The target is the S23 ribosomal protein, or possibly one domain of it: MDNLLVWKKAHELTLKIYEATKDFPRDELFGLTSQMRRASTSIPCNIVEGKARGSSKEFKRFLLIARGSLEELKYQIMLSKDLNYIDEEKHDVLQEKAKEVGRLLNGLMVSVDKSGK

The starting binder is an antibody Fv: VH: EVKLEESGGGLVQPGGSMKLSCAASGFTFRYYIFDWVRQSPEKGLEWVAEIFPFFVSDAIHYAESVKGRFTVSRDDSKSSVYLQMNSLRAEDTGIYYCSGGASDYWGQGTLVTVSA VL: QVVLTQSPGIMSASPGEKVTITCSASSSVNSMYWFQQKPGTSPKLWIYSTSALASGVPARFRGSGSGTSYSLTISRMEAEDAATYYCQQEESENITFGGGTKLEIK

Folding the sequences together gives this model.
Amino acid sequence: MDNLLVWKKAHELTLKIYEATKDFPRDELFGLTSQMRRASTSIPCNIVEGKARGSSKEFKRFLLIARGSLEELKYQIMLSKDLNYIDEEKHDVLQEKAKEVGRLLNGLMVSVDKSGK
Amino acid sequence: EVKLEESGGGLVQPGGSMKLSCAASGFTFRYYIFDWVRQSPEKGLEWVAEIFPFFVSDAIHYAESVKGRFTVSRDDSKSSVYLQMNSLRAEDTGIYYCSGGASDYWGQGTLVTVSA
Amino acid sequence: QVVLTQSPGIMSASPGEKVTITCSASSSVNSMYWFQQKPGTSPKLWIYSTSALASGVPARFRGSGSGTSYSLTISRMEAEDAATYYCQQEESENITFGGGTKLEIK
């Protein structure tokens, strides 16, 4: 299973989110800044935890949690643009990286379903 | 300002050894993934090796062309990545780049020439 | 291992012309990255994840594609766009580059 690539791309997205939120308004420190950082870190964390659980059923369950966090993050990236915290170029890079992670997560879930046979 | 700077290149005979260094500054080094990429006129850009943060299992990967001969390492306390190259061949000749942050950052490269 | 084949290897374009550079993968890939390199400099990441332009890249550039077929398009060639362009993909533990397309101004 190619869980390391999905983790790598999720980790890289997380680092980009930390970089992008670094200059958000101080009023967002415990708001959108904190929420986006938590949503982004949840993705690679759930991949690692799900793998460590040792069964395909448990792994799939954690991958679904990671996908939920990814969708939350996609909304927050859009909101950051609409609030003018990031420009269109940064927004597009973050959204395309998030979509890449999503495609990889879906592929991993299909792979996990097949190995459970 | 993020900077990557390679060093250690030069002329070496076939079968010889050489160690490259990549010094990084301007970010929190320990969380980043780093790659070595080389370039030659004959082969263009060619990925060589990748090293993950210390907390990742299976943290080091190599291109098949260098596996068993090259060793990548990192020292988080010195913010540096290294490439130990052994049993060098003529086809290893090229400019060696260090890249990081999902290829966002590249050094200037260091030339390695393997010639008798 | 996924082999990337770029076409053409070399091309020339006059100012204002539309330019299309293609990258064909030997098997399906999730996304494609593009790099620009000018003589004497390091490669620069130009297009993220198939279609997102890196910071500072002119809007005349476009990336597109899926599966095994990807392209970089310049809507109107400018002299500063003369460079070598490389596609790059990552599947499993393998990162591979295309052979490059040298784009010259006419």

The site is largely helical and has two parts. One runs from Met1 to Glu19, with Leu4, Trp7 and Leu15 among charged residues such as Lys8, Lys9, Glu12 and Lys16. The other runs from Glu89 to Leu104 and includes Glu96, Lys97, Glu100 and Arg103. The heavy chain meets the first, and the light chain reaches both.

Binder residues carry the prefix H: or L: and are numbered sequentially along each chain; target residues have no prefix. Nothing here was measured, and all structures and effects on binding are computed. Each variant is compared with the baseline, the best design up to that point.

Should H:Phe55 to Leu, L:Asn30 to His, L:Glu90 to Leu and L:Glu91 to Ser be made together, predicted recognition of the target will deteriorate sharply. No reliable bound structure emerges. In the baseline, H:Phe55 lies against Trp7, L:Asn30 hydrogen-bonds to Arg103, and L:Glu90 forms salt bridges with Lys8 and Lys9. Leucine cannot pair with those lysines, a plausible cost, though no change is isolated.

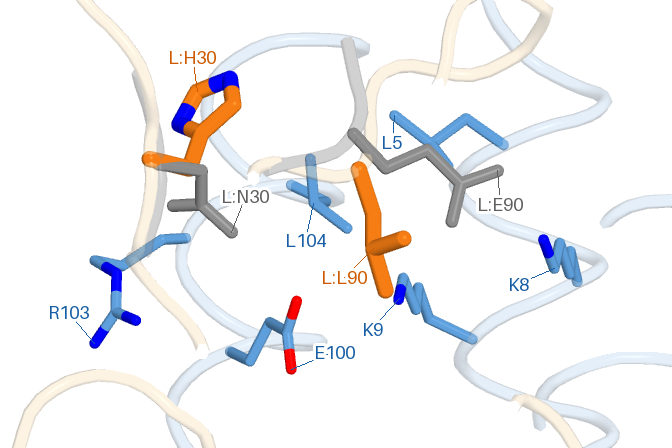
L:Asn30 to His and L:Glu90 to Leu are laid onto the earlier pose near Lys8, Lys9 and Arg103, with old side chains gray, new ones orange and target residues blue. Only one of the repeated predictions is pictured each time, with dashes for its possible hydrogen bonds; the description keeps to bonds found in a majority of the models.

Combining H:Pro53 to Phe, H:Phe55 to Met, L:Tyr33 to Phe and L:Ser55 to Gly greatly weakens predicted binding. The model cannot place this variant with confidence. The proline and serine only graze the target, but L:Tyr33 hydrogen-bonds to Glu100 through a hydroxyl that phenylalanine lacks. Losing it, or the aromatic ring beside Trp7, may contribute.

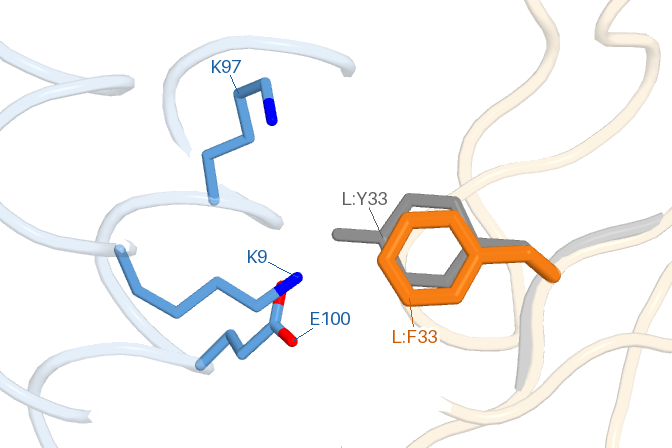
L:Tyr33 to Phe is overlaid on the earlier pose with Lys9, Lys97 and Glu100.

The predicted affinity conferred by L:Glu91 to Ser alone exceeds that of the baseline. Either side chain in this CDR-L3 position only brushes Leu5, while elsewhere L:Tyr48 gains contact with Lys16. The local contacts do not explain the gain, which may be indirect. This variant becomes the baseline.

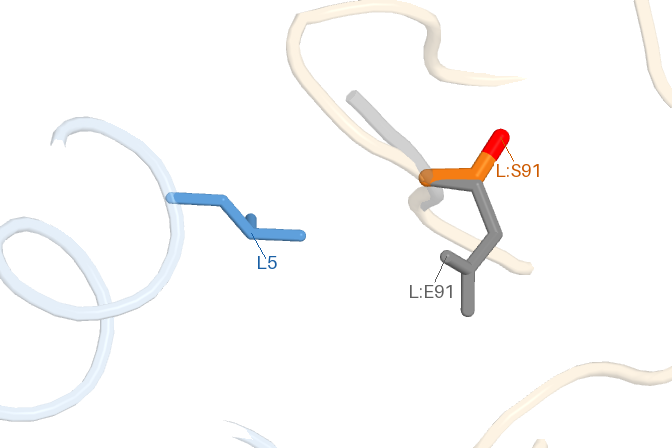
L:Glu91 to Ser is shown beside Leu5.

If you change H:Pro53 to Asp, predicted binding goes down steeply. No dependable complex results. The proline has little contact beyond a touch on His11, so the cause may lie in the shape of CDR-H2, which holds H:Phe52, H:Phe55 and H:Val56 against Trp7. In these surroundings the loop may need proline's restraint.

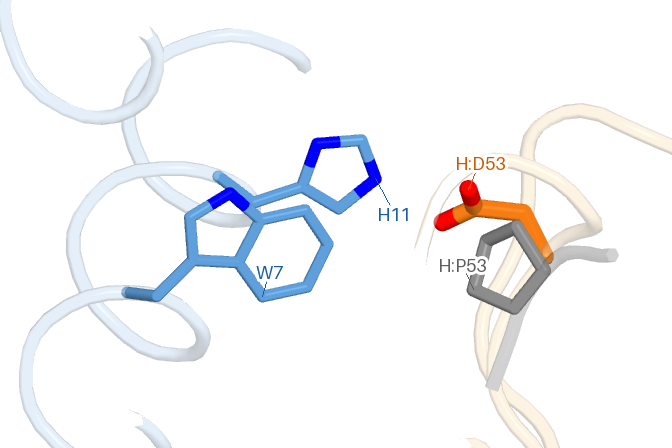
H:Pro53 to Asp is superimposed on the earlier pose near Trp7 and His11.

Should H:Phe55 to Tyr, H:Asp104 to Gly, L:Ser49 to Gln and L:Leu53 to Trp be combined, modelled recognition will suffer badly. The binding position is left uncertain. Glycine cannot keep the salt bridge from H:Asp104 to Lys16, and the light-chain changes add bulk near Val93, Glu96 and Glu100. Either could matter, as could the new hydroxyl near Trp7.

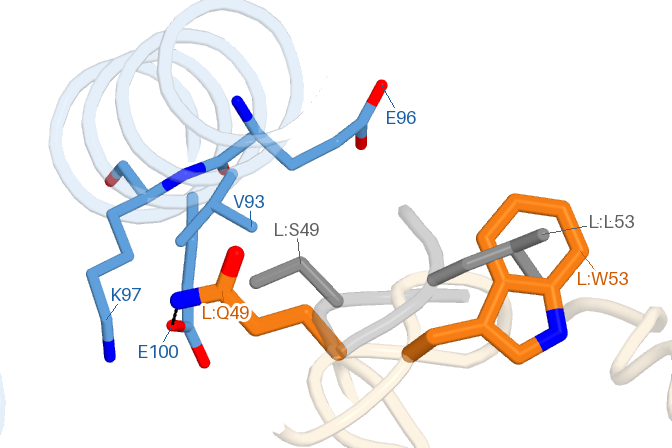
L:Ser49 to Gln and L:Leu53 to Trp are shown with Val93, Glu96, Lys97 and Glu100.

L:Ser49 to Asp, by itself, greatly weakens predicted binding. The serine in CDR-L2 rests against Glu96 and hydrogen-bonds to Glu100. Aspartate gains a salt bridge with Arg103 but sets its negative charge close to Glu100, and L:Asn30 loses its backbone hydrogen bond to Arg103. Repulsion probably outweighs the new ion pair, a reminder to weigh every neighbour of an added charge.

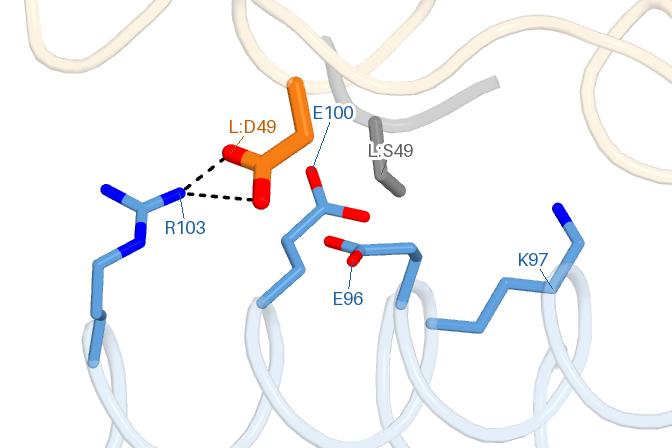
L:Ser49 to Asp is shown among Glu96, Lys97, Glu100 and Arg103.

The computed affinity conferred by H:Tyr31 to Phe, H:Tyr105 to Phe, L:Ser31 to Leu and L:Tyr33 to Asp trails that of the baseline. H:Phe31 keeps the backbone hydrogen bond to His11, and H:Phe105 gives up only a faint contact with Glu19. In CDR-L1, L:Leu31 trades a hydrogen bond to Glu100 for packing against Glu100 and Leu104. The short L:Asp33 makes no lasting contact where tyrosine bonded to Lys97 and Glu100. These lost polar partners are the likeliest cause.

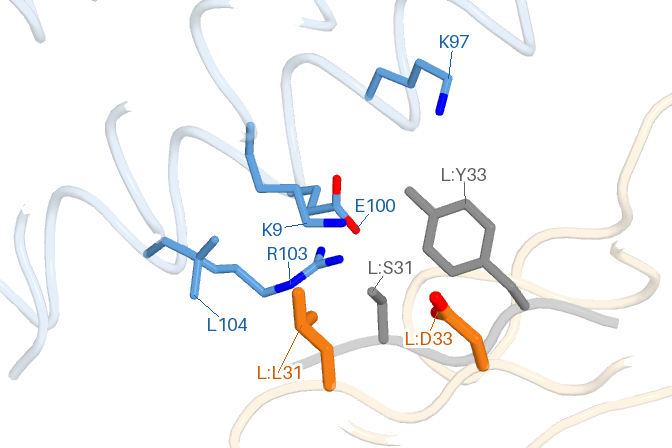
L:Ser31 to Leu and L:Tyr33 to Asp appear with Lys97, Glu100, Arg103 and Leu104.

If you change H:Val56 to Met, H:Ala102 to Ser, L:Tyr48 to Phe and L:Glu93 to Asp, predicted binding goes up. H:Met56 stays against Trp7, and H:Ser102 in CDR-H3 turns simple packing with Glu12 into a hydrogen bond. The framework residue L:Phe48 lets go of Lys16 and lies along Val93, Glu96 and Lys97, while L:Asp93 loses a marginal contact with Met1.

Nearby, L:Tyr33 gains a hydrogen bond to Lys9 and L:Ser49 one to Arg103, although L:Ser31 loses its bond to Glu100. The credit cannot be divided, and all four changes enter the baseline.

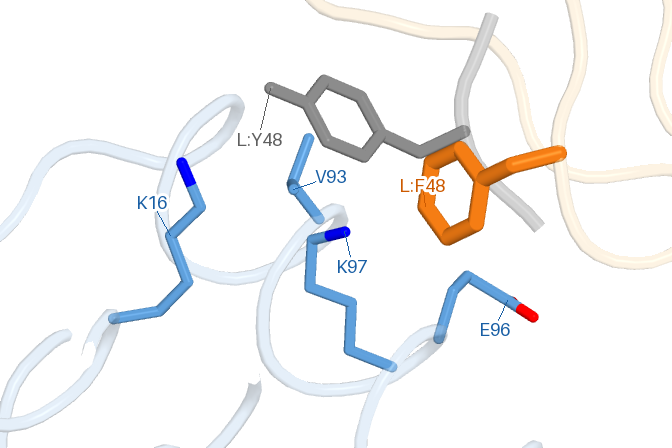
L:Tyr48 to Phe is shown with Lys16, Val93, Glu96 and Lys97.

Should H:Ile33 to Leu, H:Pro53 to Leu, H:Phe55 to Tyr and L:Ser49 to Asp be made, recognition is expected to deteriorate. H:Leu33 still meets Lys8, but CDR-H2 rearranges. H:Tyr55 makes no steady contact, H:Met56 leaves Trp7 and H:Leu53 only skims it, while H:Phe54 moves against Leu4, Trp7 and Val48. L:Asp49 again pairs with Arg103 while crowding the like-charged Glu100, consistent with its predicted cost alone.

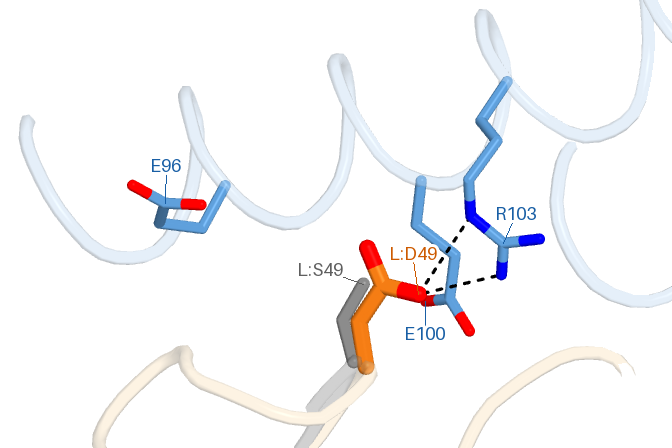
L:Ser49 to Asp is drawn with Glu96, Glu100 and Arg103.

Together, H:Thr28 to Asn, H:Ser102 to Ala, L:Asn30 to His and L:Phe48 to Tyr weaken predicted binding. Position H:28 stays clear of the target, and L:His30 makes a backbone hydrogen bond to Arg103 and meets Leu104. The other two changes are reversions. Alanine forfeits the hydrogen bond to Glu12, and tyrosine returns to Lys16 at the expense of Glu96 and Lys97. The bonds from L:Tyr33 to Lys9 and L:Ser49 to Arg103 also disappear.

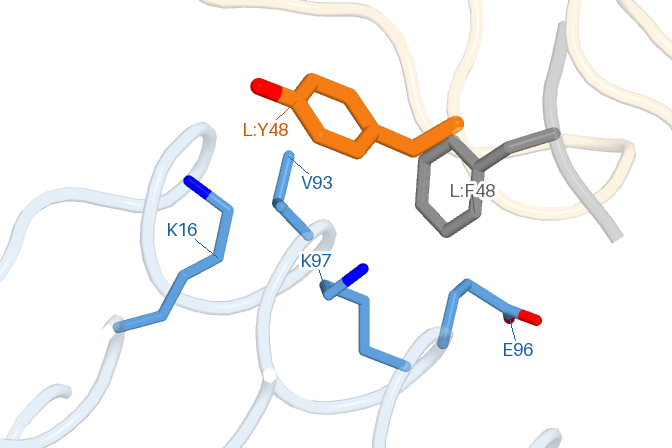
L:Phe48 to Tyr appears beside Lys16, Val93, Glu96 and Lys97.

The affinity conferred by H:Met56 to Phe, H:Ser57 to Pro, H:Ser102 to Ala and L:Phe48 to Tyr is predicted to trail that of the baseline. H:Phe56 spreads over Leu4, Trp7 and Val48, and H:Pro57 makes no lasting contact. Despite the broader hydrophobic packing, the same bonds to Glu12, Lys9 and Arg103 vanish, though L:Asn30 now bonds to Arg103. The repetition suggests that H:Ser102, L:Phe48 or both are useful, without separating them.

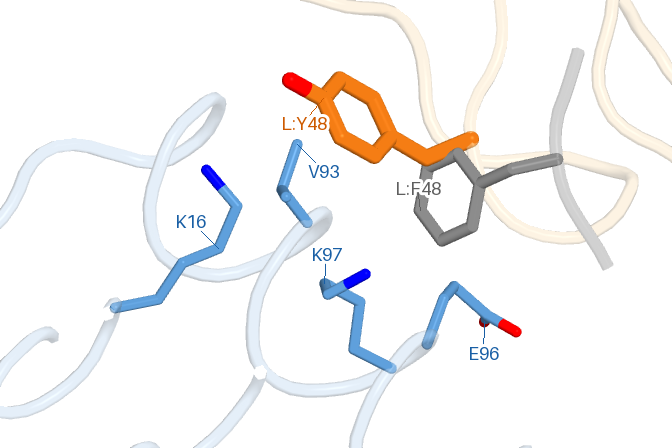
L:Phe48 to Tyr is displayed with target residues Lys16, Val93, Glu96 and Lys97.

If you change H:Phe34 to Met, H:Pro53 to Asp, H:Ser103 to Gly and L:Ala52 to Gly, modelled binding goes up. Positions H:34 and H:103 have no steady target contact before or after, and L:Gly52 loosens the contact with Glu96. H:Asp53 now lies against Trp7. Elsewhere, H:Phe55 reaches Val48, H:Ser102 adds a hydrogen bond to Lys9, and L:Ser49 adds a backbone bond to Arg103.

The same aspartate was strongly disfavored alone on an earlier baseline, so its effect evidently depends on context. Neighbouring changes may let the loops settle differently, but none is isolated. All four are carried forward.

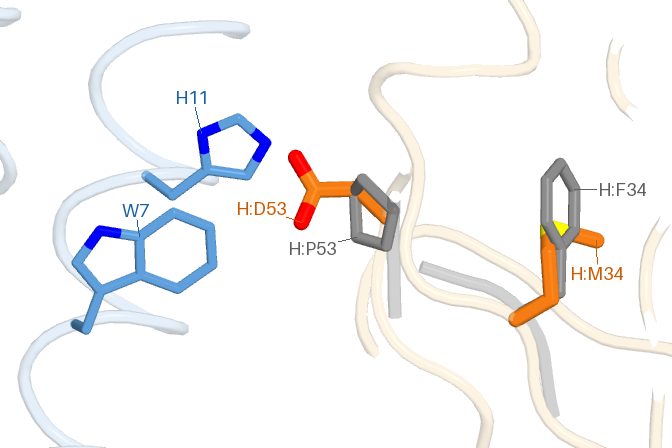
H:Pro53 to Asp and H:Phe34 to Met are shown with Trp7 and His11.

Should H:Ile33 to Leu, H:Glu50 to Met, H:Ser102 to Val and L:Tyr33 to Phe be introduced, predicted recognition will deteriorate severely. The model finds no convincing way to dock the variant. Besides reshaping the contact of H:Ile33 with Lys8, the changes remove the groups that pair H:Glu50 with Lys8, H:Ser102 with Lys9 and Glu12, and L:Tyr33 with Lys9 and Glu100. Nonpolar replacements would presumably leave those charges poorly satisfied.

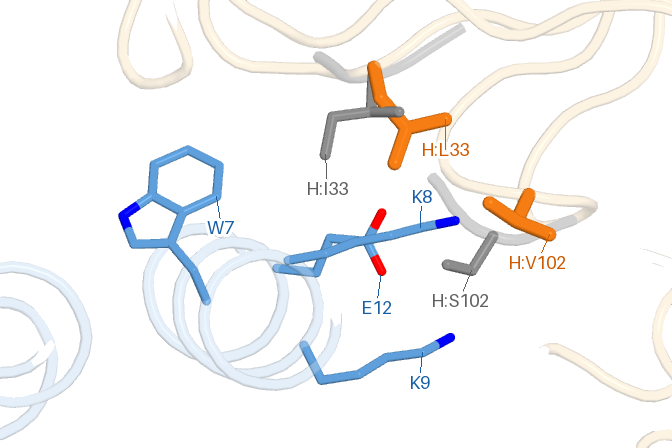
H:Ser102 to Val and H:Ile33 to Leu are laid onto the earlier pose by Trp7, Lys8, Lys9 and Glu12.

L:Ile95 to Arg leaves predicted binding essentially unchanged. The isoleucine scarcely reaches Lys8, and arginine brings a like charge near it. A long, flexible side chain at the margin may be able to ease such repulsion. The change is not kept.

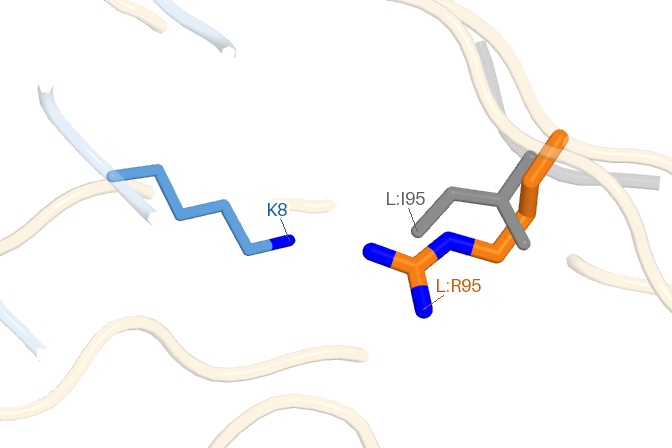
L:Ile95 to Arg is shown beside Lys8.

The expected affinity conferred by H:Met56 to Ile, H:Gly101 to Tyr, L:Tyr33 to Gln and L:Gly52 to Tyr falls far below that of the baseline. No trustworthy complex is obtained. Rings replace glycines close to Glu12 and Glu96, where room may be scarce. The packing of H:Met56 against Leu4 and Trp7 and the hydrogen bonds of L:Tyr33 are also put at risk.

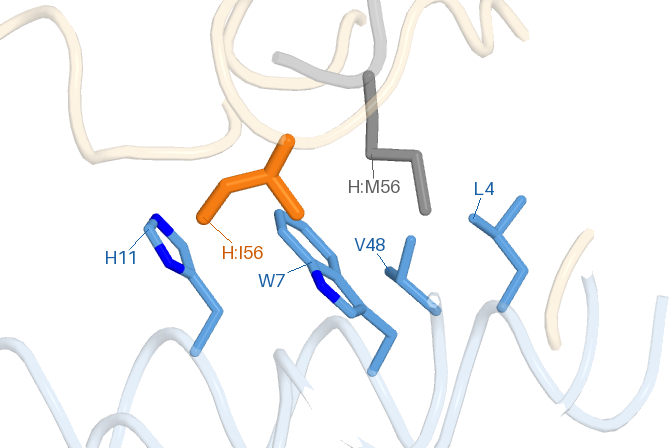
H:Met56 to Ile is overlaid on the earlier pose with Leu4, Trp7, His11 and Val48.

The best design overall carries H:Met34, H:Asp53, H:Met56, H:Ser102, H:Gly103, L:Phe48, L:Gly52, L:Ser91 and L:Asp93. Its predicted binding is far better than that of the start, and its interface is modelled with confidence. Its sequence is: VH: EVKLEESGGGLVQPGGSMKLSCAASGFTFRYYIMDWVRQSPEKGLEWVAEIFDFFMSDAIHYAESVKGRFTVSRDDSKSSVYLQMNSLRAEDTGIYYCSGGSGDYWGQGTLVTVSA VL: QVVLTQSPGIMSASPGEKVTITCSASSSVNSMYWFQQKPGTSPKLWIFSTSGLASGVPARFRGSGSGTSYSLTISRMEAEDAATYYCQQESSDNITFGGGTKLEIK

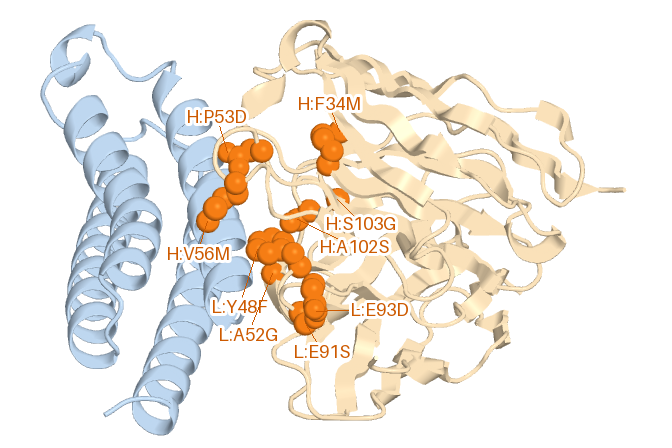
The whole final complex has the target in pale blue, the binder in pale orange and the side chains that differ from the start as orange spheres.

For this target, the predictions favor hydrophobic cover for Leu4, Trp7 and Val48, supplied by H:Phe52, H:Phe55 and H:Met56, and aromatic packing from L:Phe48 along Val93, Glu96 and Lys97. They favor acids facing the lysines: H:Glu50 at Lys8, L:Glu90 at Lys8 and Lys9, and H:Asp104 at Lys16. Where opposite charges lie close together, they favor neutral hydroxyls, with H:Ser102 between Lys9 and Glu12, L:Tyr33 between Lys9 and Glu100, and L:Ser49 between Glu100 and Arg103.

The clearest thing to avoid is a negative charge at L:49, beside Glu100. Every variant replacing L:Tyr33 or H:Phe55 is also predicted to bind less well, though always in company with other changes. Position H:53 calls for caution, since the predictions accept aspartate there only with changes elsewhere in the binder.